# Side-chain swaps in a minibinder against a PF08974 domain protein

The target is a PF08974 domain protein from Propionibacterium acidifaciens.

Target sequence: MLISCFVAPDDEQAAQVIDWPSGPVEPAGDAEGQDAFPVVDTKIEPVVTLTKLAEILSGIPYDELAADKRISTLLAQKDEYEVLVLTVSDSVKAALAGASDEDLVRAAGPWSQIEEFHGLIDPDDLLEVMRELGLLARQAVDSGHSMYVWWCA

Starting binder sequence: RLSEREERIKNAFSQLNFAKALLPLAKNSKDKELYDKAKKYVEEGEKIYEEIVKEDSDEIDEELDRELKKIMKELLQELFEIKEELEEQ

Folding the sequences together gives this model.
């Protein structure tokens, strides 16, 4: 299982990643020679856990965040849903981008305690991922681009 | 950091978490193939759990065992409900 959170200018360009065997980090085929999209690689489930992180960082309730259709819109799939490209909502992007390092430090403990992690993931390891995601989200905001997920089983 | 057993337990939860992420999408889109994919994640999580249990059961943390059983039960119920919705066309 590989999960890449990435930044692309729009849904059309994000969806093209479905045809890249290594995901957003290495353009392939007709896009060969194009610059790679900005990427954070992880093994963490990227829909429920990132929505809960956004709730911790922003104070916006989970159900309100999840009501946005873009919380996980399927843009493309391949190989009988073994490979997916999903959206990340603007509100989740904004929560990550707006978080200071102090906010991330304070969120690591609470995020490590969500049901999905079952106390098995060290808060310090999660903080490292959060810092990478925060940087990625800020790149998206600064460029007027969107965040996406490449999910490869 | 994690022992081999802890990594397998973490992998079981990870599979079940992926199912939990996909099931609302499958339900809302009425996408049977996506439902079948989410179901395969549940089955993989159950398989890992069964392999862990076949080892000496005295080695399983009782709280983690309870949590695995809880999420598996919840996901099996969700799968059943969504399957019935898809078949009641």
């Amino acid at each position: 299982m590989l999960i890449s959170c990435f930044v692309a200018p729009d849904d059309e360009q994000a969806a093209q990643v479905i045809d890249w065997p290594s995901g957003p980090v290495e353009p392939a085929g007709d896009a060969e020679g194009q610059d790679a999209f900005p990427v954070v690689d992880t093994k963490i489930e990227p829909v429920v856990t990132l929505t809960k992180l956004a709730e911790i960082l922003s104070g916006i309730p989970y159900d309100e965040l999840a009501a946005d259709k873009r919380i996980s819109t399927l843009l493309a799939q391949k190989d009988e849903y073994e490979v997916l490209v999903l959206t990340v909502s603007d509100s989740v992007k904004a929560a990550l981008a707006g978080a200071s390092d102090e906010d991330l430090v304070r969120a690591a403990g609470p995020w490590s305690q969500i049901e999905e992690f079952h106390g098995l993931i060290d808060p310090d390891d999660l903080l490292e991922v959060m810092r990478e995601l925060g940087l990625l989200a800020r790149q998206a905001v600064d460029s007027g681009h969107s965040m996406y997920v490449w999910w490869c089983a | 950091r994690l022992s081999e057993r802890e990594e397998r337990i973490k992998n079981a939860f990870s599979q079940l978490n992926f199912a939990k992420a996909l099931l609302p999408l499958a339900k809302n889109s009425k996408d049977k193939e996506l439902y079948d994919k989410a179901k395969k994640y549940v089955e993989e999580g159950e398989k890992i759990y069964e392999e862990i249990v076949k080892e000496d059961s005295d080695e399983i943390d009782e709280e983690l065992d309870r949590e695995l059983k809880k999420i598996m039960k919840e996901l099996l119920q969700e799968l059943f409900e969504i399957k019935e919705e898809l078949e009641e066309q």

All structures and binding effects described here are computed, and none is measured.

## Trial 1: glutamate 33 to alanine

According to the prediction, swapping glutamate 33 to alanine in the binder's second helix makes it no better or worse at holding the target. Glu33 rests against target Tyr81, and alanine keeps that contact, which suggests that the carboxylate adds little. The starting design remains the reference, the design on which each swap is made and against which it is judged.

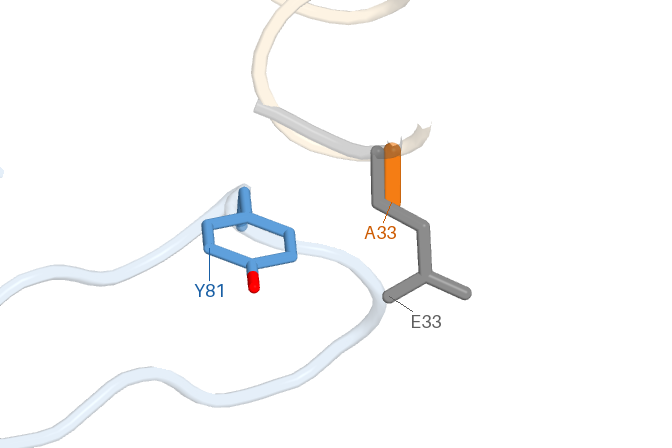
Glutamate 33 to alanine beside target Tyr81, with the old side chain in gray, the new one in orange and the target in blue. Each close-up shows one of several predicted models, with close polar atoms joined by dashes; the text goes by what most predictions agree on, which may be fewer bonds.

## Trial 2: glutamate 33 to lysine

Predicted affinity after swapping glutamate 33 to lysine stands about level with that of the reference. Lysine also lies against target Tyr81, while a salt bridge between binder Lys70 and target Glu115 disappears. Charge at position 33 seems to matter little, and the swap is not kept.

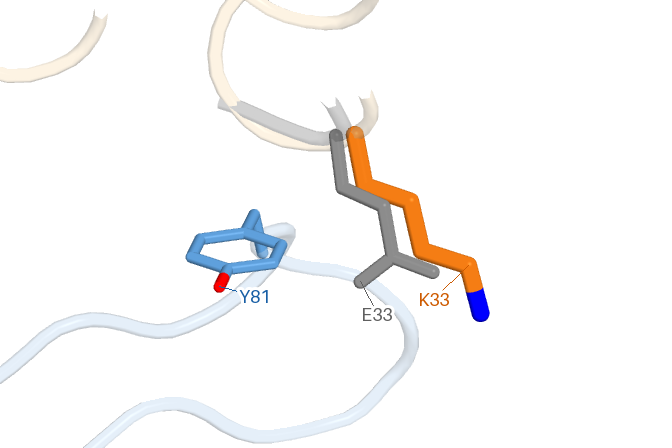
Glutamate 33 to lysine, shown with target Tyr81.

## Trial 3: phenylalanine 13 to valine

The phenylalanine 13 to valine variant's modelled grip on the target is tighter than before. In the first helix, Phe13 meets target His118 and Leu120, whereas valine meets only His118. However, binder Lys10 now reaches Leu120, and binder Leu64 and Leu68 reach His118, although the Lys70 bridge to target Glu115 is lost. The smaller side chain may let its neighbors settle around this target loop. The variant becomes the reference.

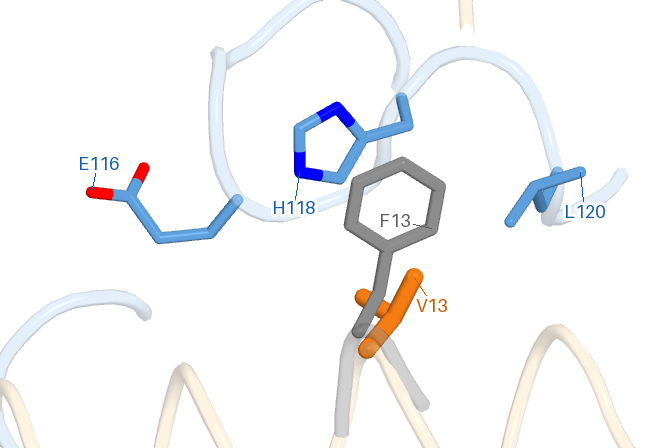
Phenylalanine 13 to valine, shown with target Glu116, His118 and Leu120.

## Trial 4: alanine 21 to glycine

If alanine 21 is swapped to glycine, binding is expected to weaken. This first-helix alanine fits against target Glu45, Val47 and Trp151, which glycine only grazes. Binder Tyr41 also loses its hold on Trp151, and new contacts from binder Val13, Lys20 and Leu25 do not compensate. The methyl group probably fills a small space, and glycine also tends to destabilize helices. Ala21 stays.

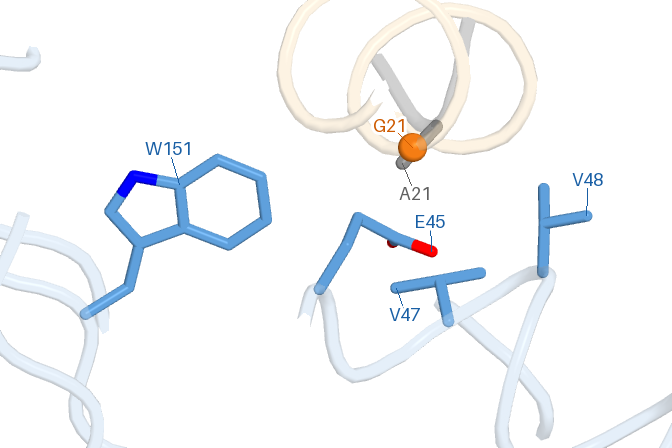
Alanine 21 to glycine, shown with target Glu45, Val47, Val48 and Trp151.

## Trial 5: asparagine 17 to threonine

According to the prediction, swapping asparagine 17 to threonine makes the binder much worse at holding the target. From the first helix, Asn17 touches target Glu45 and Glu116 and forms a hydrogen bond to the Glu116 backbone. Threonine keeps both contacts but not the bond, perhaps because its hydroxyl has a shorter reach. Binder Tyr41 also parts from target Trp151, and binder Lys37 from target Tyr81. The swap is dropped.

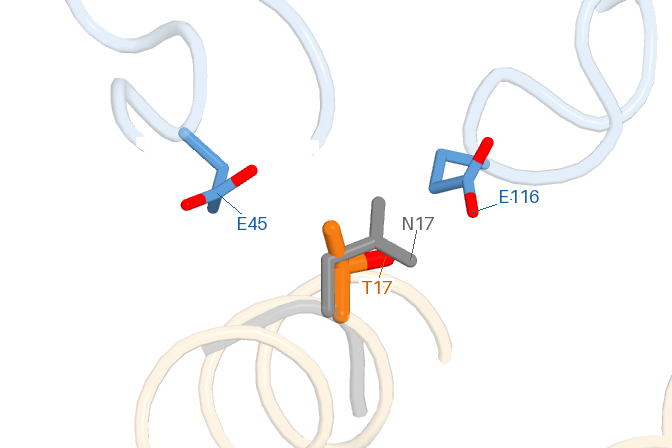
Asparagine 17 to threonine, shown with target Glu45 and Glu116.

## Trial 6: lysine 20 to tyrosine

Computed affinity after swapping lysine 20 to tyrosine stands far below that of the reference. Lys20, in the first helix, forms salt bridges with target Glu115 and Glu116, despite lying near the positive target Lys52. Tyrosine makes no lasting contact, and binder Glu33 ends up near the like-charged target Glu80. Attraction to the acidic pair apparently outweighs any repulsion from Lys52, and the lysine is retained.

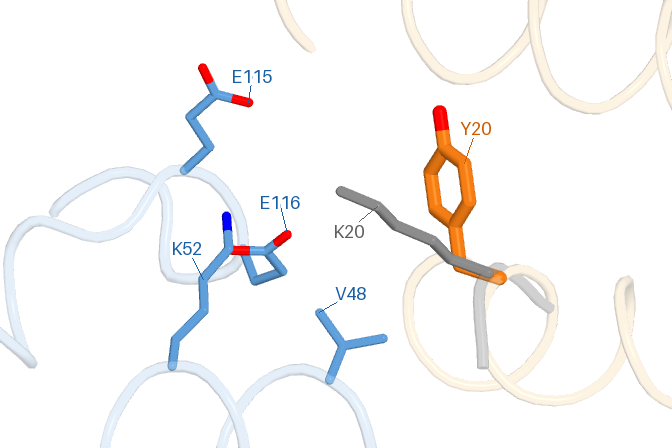
Lysine 20 to tyrosine, shown with target Val48, Lys52, Glu115 and Glu116.

## Trial 7: asparagine 17 to aspartate

The asparagine 17 to aspartate variant's predicted grip is much looser than before. Aspartate has nearly the same shape and still touches target Glu45 and Glu116, but the backbone hydrogen bond is gone. A carboxylate cannot donate a hydrogen bond as an amide can, and it places negative charge beside two glutamates. Both effects plausibly contribute, and the reference is unchanged.

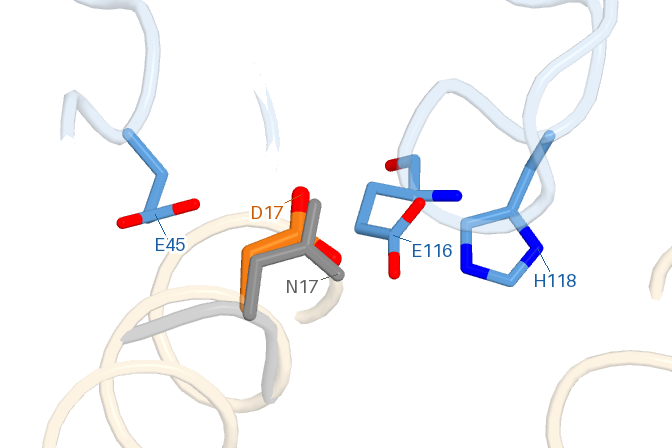
Asparagine 17 to aspartate, shown with target Glu45, Glu116 and His118.

## Trial 8: lysine 37 to arginine

If lysine 37 is swapped to arginine, binding is predicted to improve. Both side chains extend from the second helix to lie against target Tyr81 and Glu82. Arginine trades the salt bridge with Glu82 for a hydrogen bond to the backbone of target Glu80, and binder Lys20 loses its bridge to target Glu115. The broad guanidinium group may anchor this loop better than an amine does. Arg37 joins Val13 in the reference.

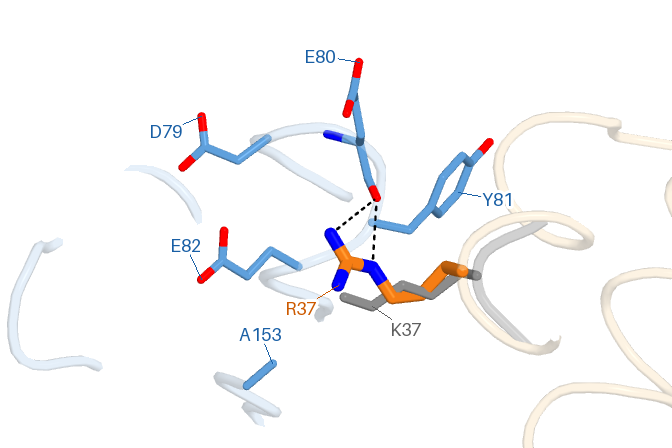
Lysine 37 to arginine, shown with target Asp79, Glu80, Tyr81, Glu82 and Ala153.

## Trial 9: isoleucine 9 to tryptophan and leucine 64 to asparagine

According to the prediction, swapping isoleucine 9 to tryptophan and leucine 64 to asparagine makes the binder worse at holding the target. Ile9, in the first helix, brushes target Leu120, and Leu64, in the third, sits against target His118. Neither replacement keeps a stable contact, and binder Leu68 also leaves His118, though Lys20 regains its bridge to target Glu115. Reduced nonpolar cover on the loop is a likely cause, but the two swaps cannot be separated. Neither is kept.

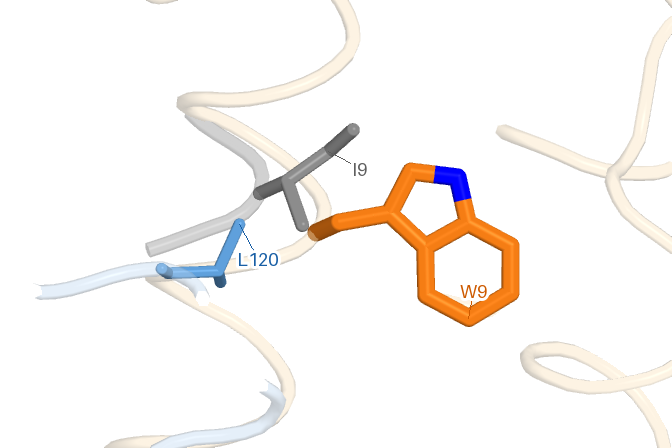
Isoleucine 9 to tryptophan, shown with target Leu120.

## Trial 10: tyrosine 41 to isoleucine

Predicted affinity after swapping tyrosine 41 to isoleucine stands far below that of the reference. Tyr41, in the second helix, lies against target Met1 and Trp151 and forms a hydrogen bond to the latter. Isoleucine has neither the ring nor the hydroxyl, which may explain the loss, but the variant cannot be placed reliably on the target, so its contacts are unknown. Tyr41 stays.

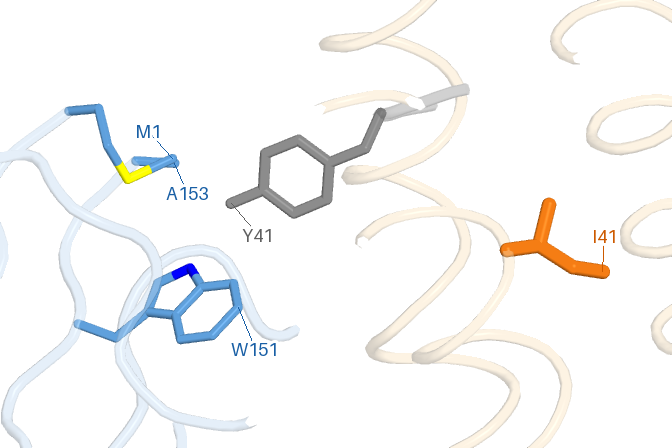
Tyrosine 41 to isoleucine, with the variant overlaid on the reference pose beside target Met1, Trp151 and Ala153.

## Trial 11: glutamate 67 to methionine

The glutamate 67 to methionine variant's computed grip is looser than before. Glu67 reaches from the third helix to form a hydrogen bond with target His118, whereas methionine merely rests against it. The histidine appears to need a polar partner alongside its nonpolar neighbors, and the swap is discarded.

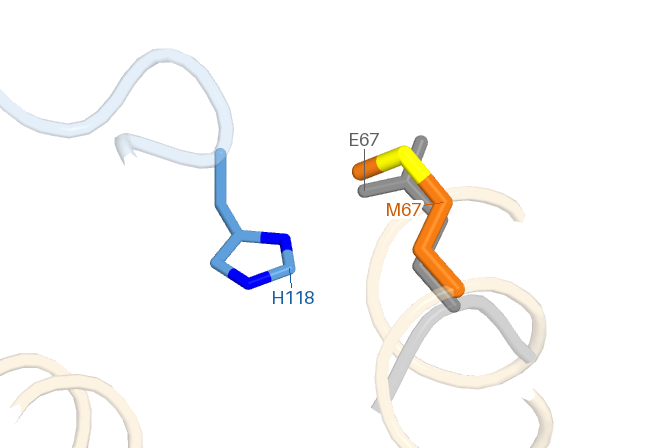
Glutamate 67 to methionine, shown with target His118.

## Trial 12: alanine 21 to glycine, with Arg37 present

If alanine 21 is swapped to glycine in the present reference, binding is again expected to weaken. The snug fit against target Glu45, Val47 and Trp151 fades, while binder Lys20 gains contact with target Glu116, and binder Leu25 with target Ser72 and Leu86. Binder Tyr41 keeps its contacts this time, which points to the missing methyl group as the common cause. Alanine is retained.

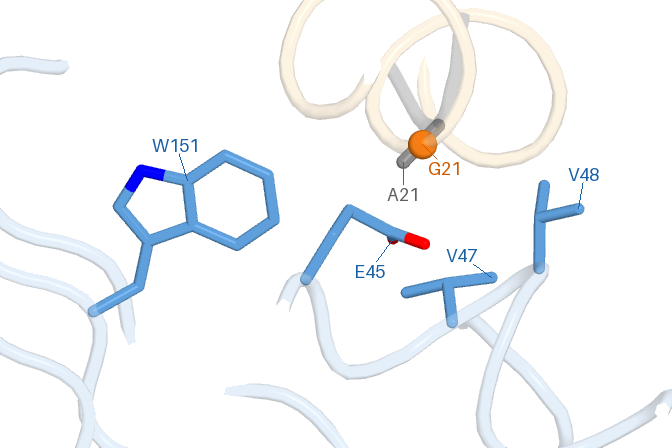
Alanine 21 to glycine, with target Glu45, Val47, Val48 and Trp151 drawn.

## Trial 13: tyrosine 41 to leucine and leucine 68 to tyrosine

According to the prediction, swapping tyrosine 41 to leucine and leucine 68 to tyrosine makes the binder far worse at holding the target. Leu41 keeps target Met1 but loses both contact and hydrogen bond with Trp151. In the third helix, Tyr68 only skims target His118, where leucine sat firmly. Binder Arg37 trades its backbone bond for a salt bridge with target Glu82, and binder Leu25 gains contacts. The result agrees with trial 10 in suggesting that Tyr41 matters, although either swap could contribute. Both are dropped.

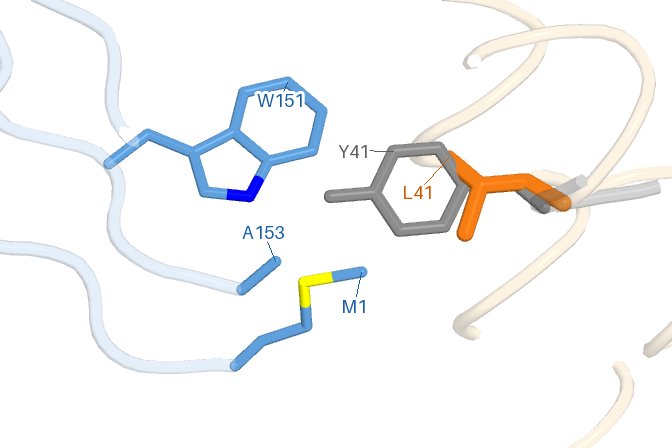
Tyrosine 41 to leucine, shown with target Met1, Trp151 and Ala153.

## Trial 14: serine 29 to threonine

Modelled affinity after swapping serine 29 to threonine stands roughly level with that of the reference. At this first-helix position neither residue makes sustained contact with the target, so the added methyl group presumably has nothing to engage. The reference keeps serine.

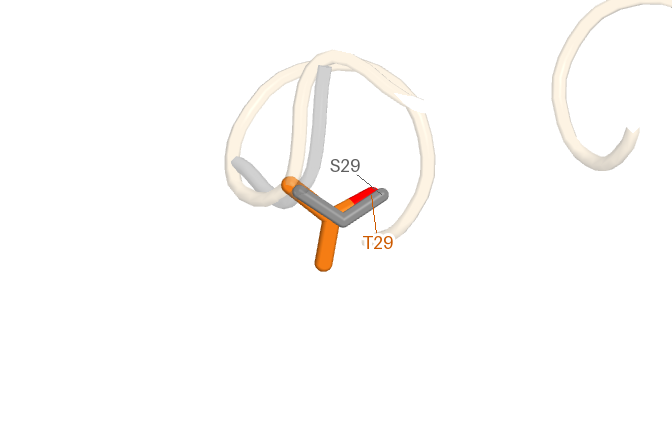
Serine 29 to threonine, with no target residue near enough to be drawn.

## Trial 15: asparagine 17 to glutamate

The asparagine 17 to glutamate variant's predicted grip is far looser than before. Glutamate finds a hydrogen bond to target His118, but loses the Glu116 backbone bond and the Glu45 contact, and brings its charge close to that of Glu116. Binder Ala21 also slips from target Val47 and Trp151. All three replacements for Asn17 lack the backbone bond, which makes its loss the likeliest shared cause. Asn17 stays.

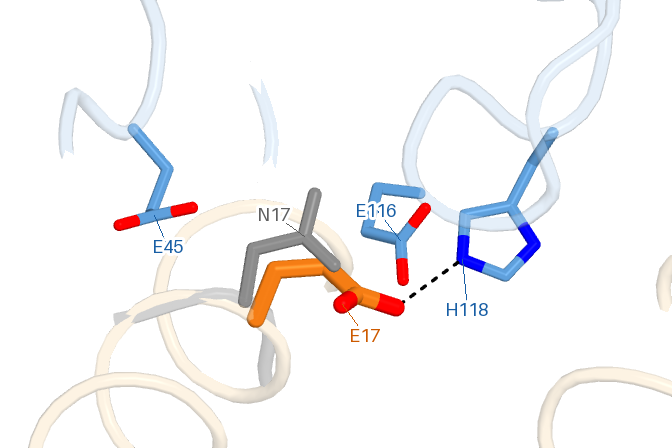
Asparagine 17 to glutamate, shown with target Glu45, Glu116 and His118.

## Trial 16: leucine 25 to glutamine and leucine 68 to asparagine

If leucine 25 is swapped to glutamine and leucine 68 to asparagine, binding is expected to weaken sharply. Leu25, in the first helix, lightly touches target Ser72, Leu74 and Leu86, whereas glutamine bonds to the side chain and backbone of Ser72. Asn68 leaves target His118, which binder Ile71 now meets. Binder Lys10 loses target Leu120, and Arg37 loses its backbone bond. The new hydrogen bonds apparently fail to offset these losses, though neither swap can be singled out. Neither is carried forward.

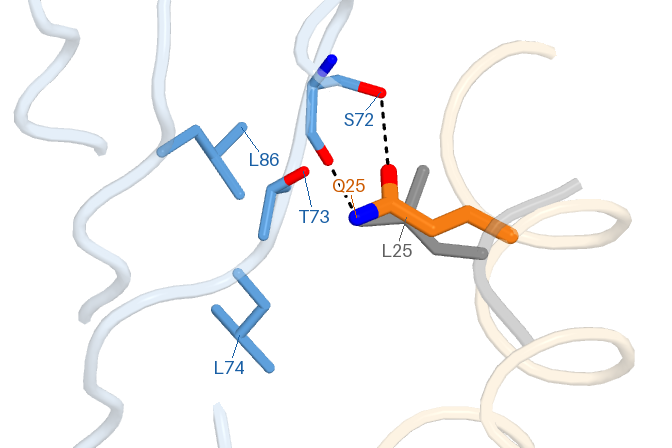
Leucine 25 to glutamine, shown with target Ser72, Thr73, Leu74 and Leu86.

## Trial 17: glutamate 33 to valine and leucine 75 to phenylalanine

According to the prediction, swapping glutamate 33 to valine and leucine 75 to phenylalanine makes the binder better at holding the target. Valine keeps target Tyr81 and adds contact with Glu80, while third-helix position 75 has no persistent target contact before or after. Binder Lys20 now lies against target Glu116, and binder Glu74 no longer crowds the like-charged target Glu115. Since alanine and lysine at position 33 change little, any benefit from valine would likely come from shape, but Phe75 could equally act from within the binder. Both swaps enter the reference.

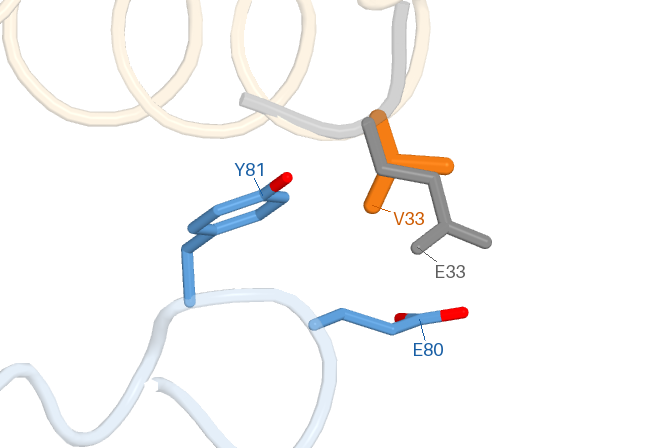
Glutamate 33 to valine, shown with target Glu80 and Tyr81.

## Trial 18: isoleucine 9 to alanine

Computed affinity after swapping isoleucine 9 to alanine stands far below that of the reference. Both residues only graze target Leu120, so direct contact does not explain the drop. However, binder Val13 loses target Leu120, Leu64 loses His118, and Lys20 loses its close fit against Glu116. Isoleucine may hold these neighbors in place, a role also compatible with trial 9. The swap is not kept.

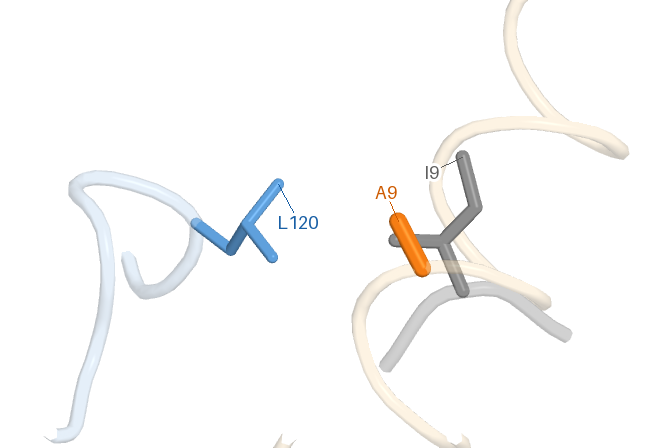
Isoleucine 9 to alanine, shown with target Leu120.

## The final design

The best design overall comes from trial 17 and carries Val13, Val33, Arg37 and Phe75. It is predicted to bind far better than the starting design, and its interface is modelled with confidence.

Final binder sequence: RLSEREERIKNAVSQLNFAKALLPLAKNSKDKVLYDRAKKYVEEGEKIYEEIVKEDSDEIDEELDRELKKIMKEFLQELFEIKEELEEQ

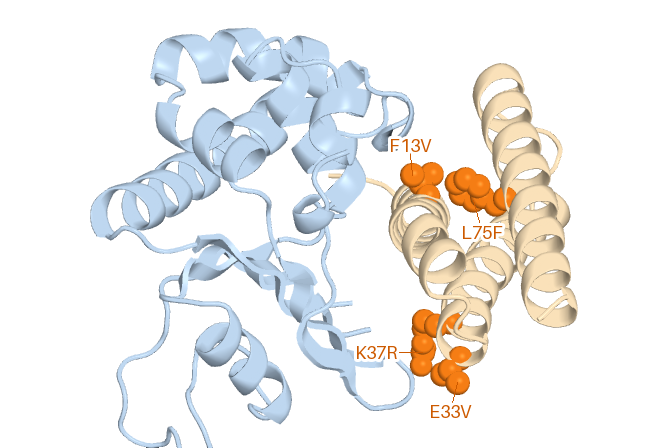
The whole final complex, with the target in pale blue, the binder in pale orange and the side chains that differ from the start as orange spheres.

## What the target wants from a binder

At target Glu45 and Glu116, the predictions favor a neutral amide at binder position 17 that bonds to the Glu116 backbone, with a positive side chain at position 20. Around target Met1 and Trp151, they favor tyrosine at position 41 and alanine at 21. Binder Phe18 and Leu22 also cover this patch but are never varied.

At the target loop bearing His118 and Leu120, the predictions favor valine over phenylalanine at binder position 13, isoleucine at 9 and a hydrogen-bond partner at 67. Leucines at 64 and 68 appear useful, although they are changed only in paired swaps. Along target Glu80 to Glu82, arginine is preferred to lysine at binder position 37, beside the untested Asp31 and Leu34. Position 33 is tolerant, and valine there is favored only in combination with Phe75.

The predictions argue against threonine or an acid at binder position 17, tyrosine at 20, glycine at 21, alanine at 9, an aliphatic side chain at 41 and methionine at 67. They also caution against valuing a new hydrogen bond if established contacts are lost along with it.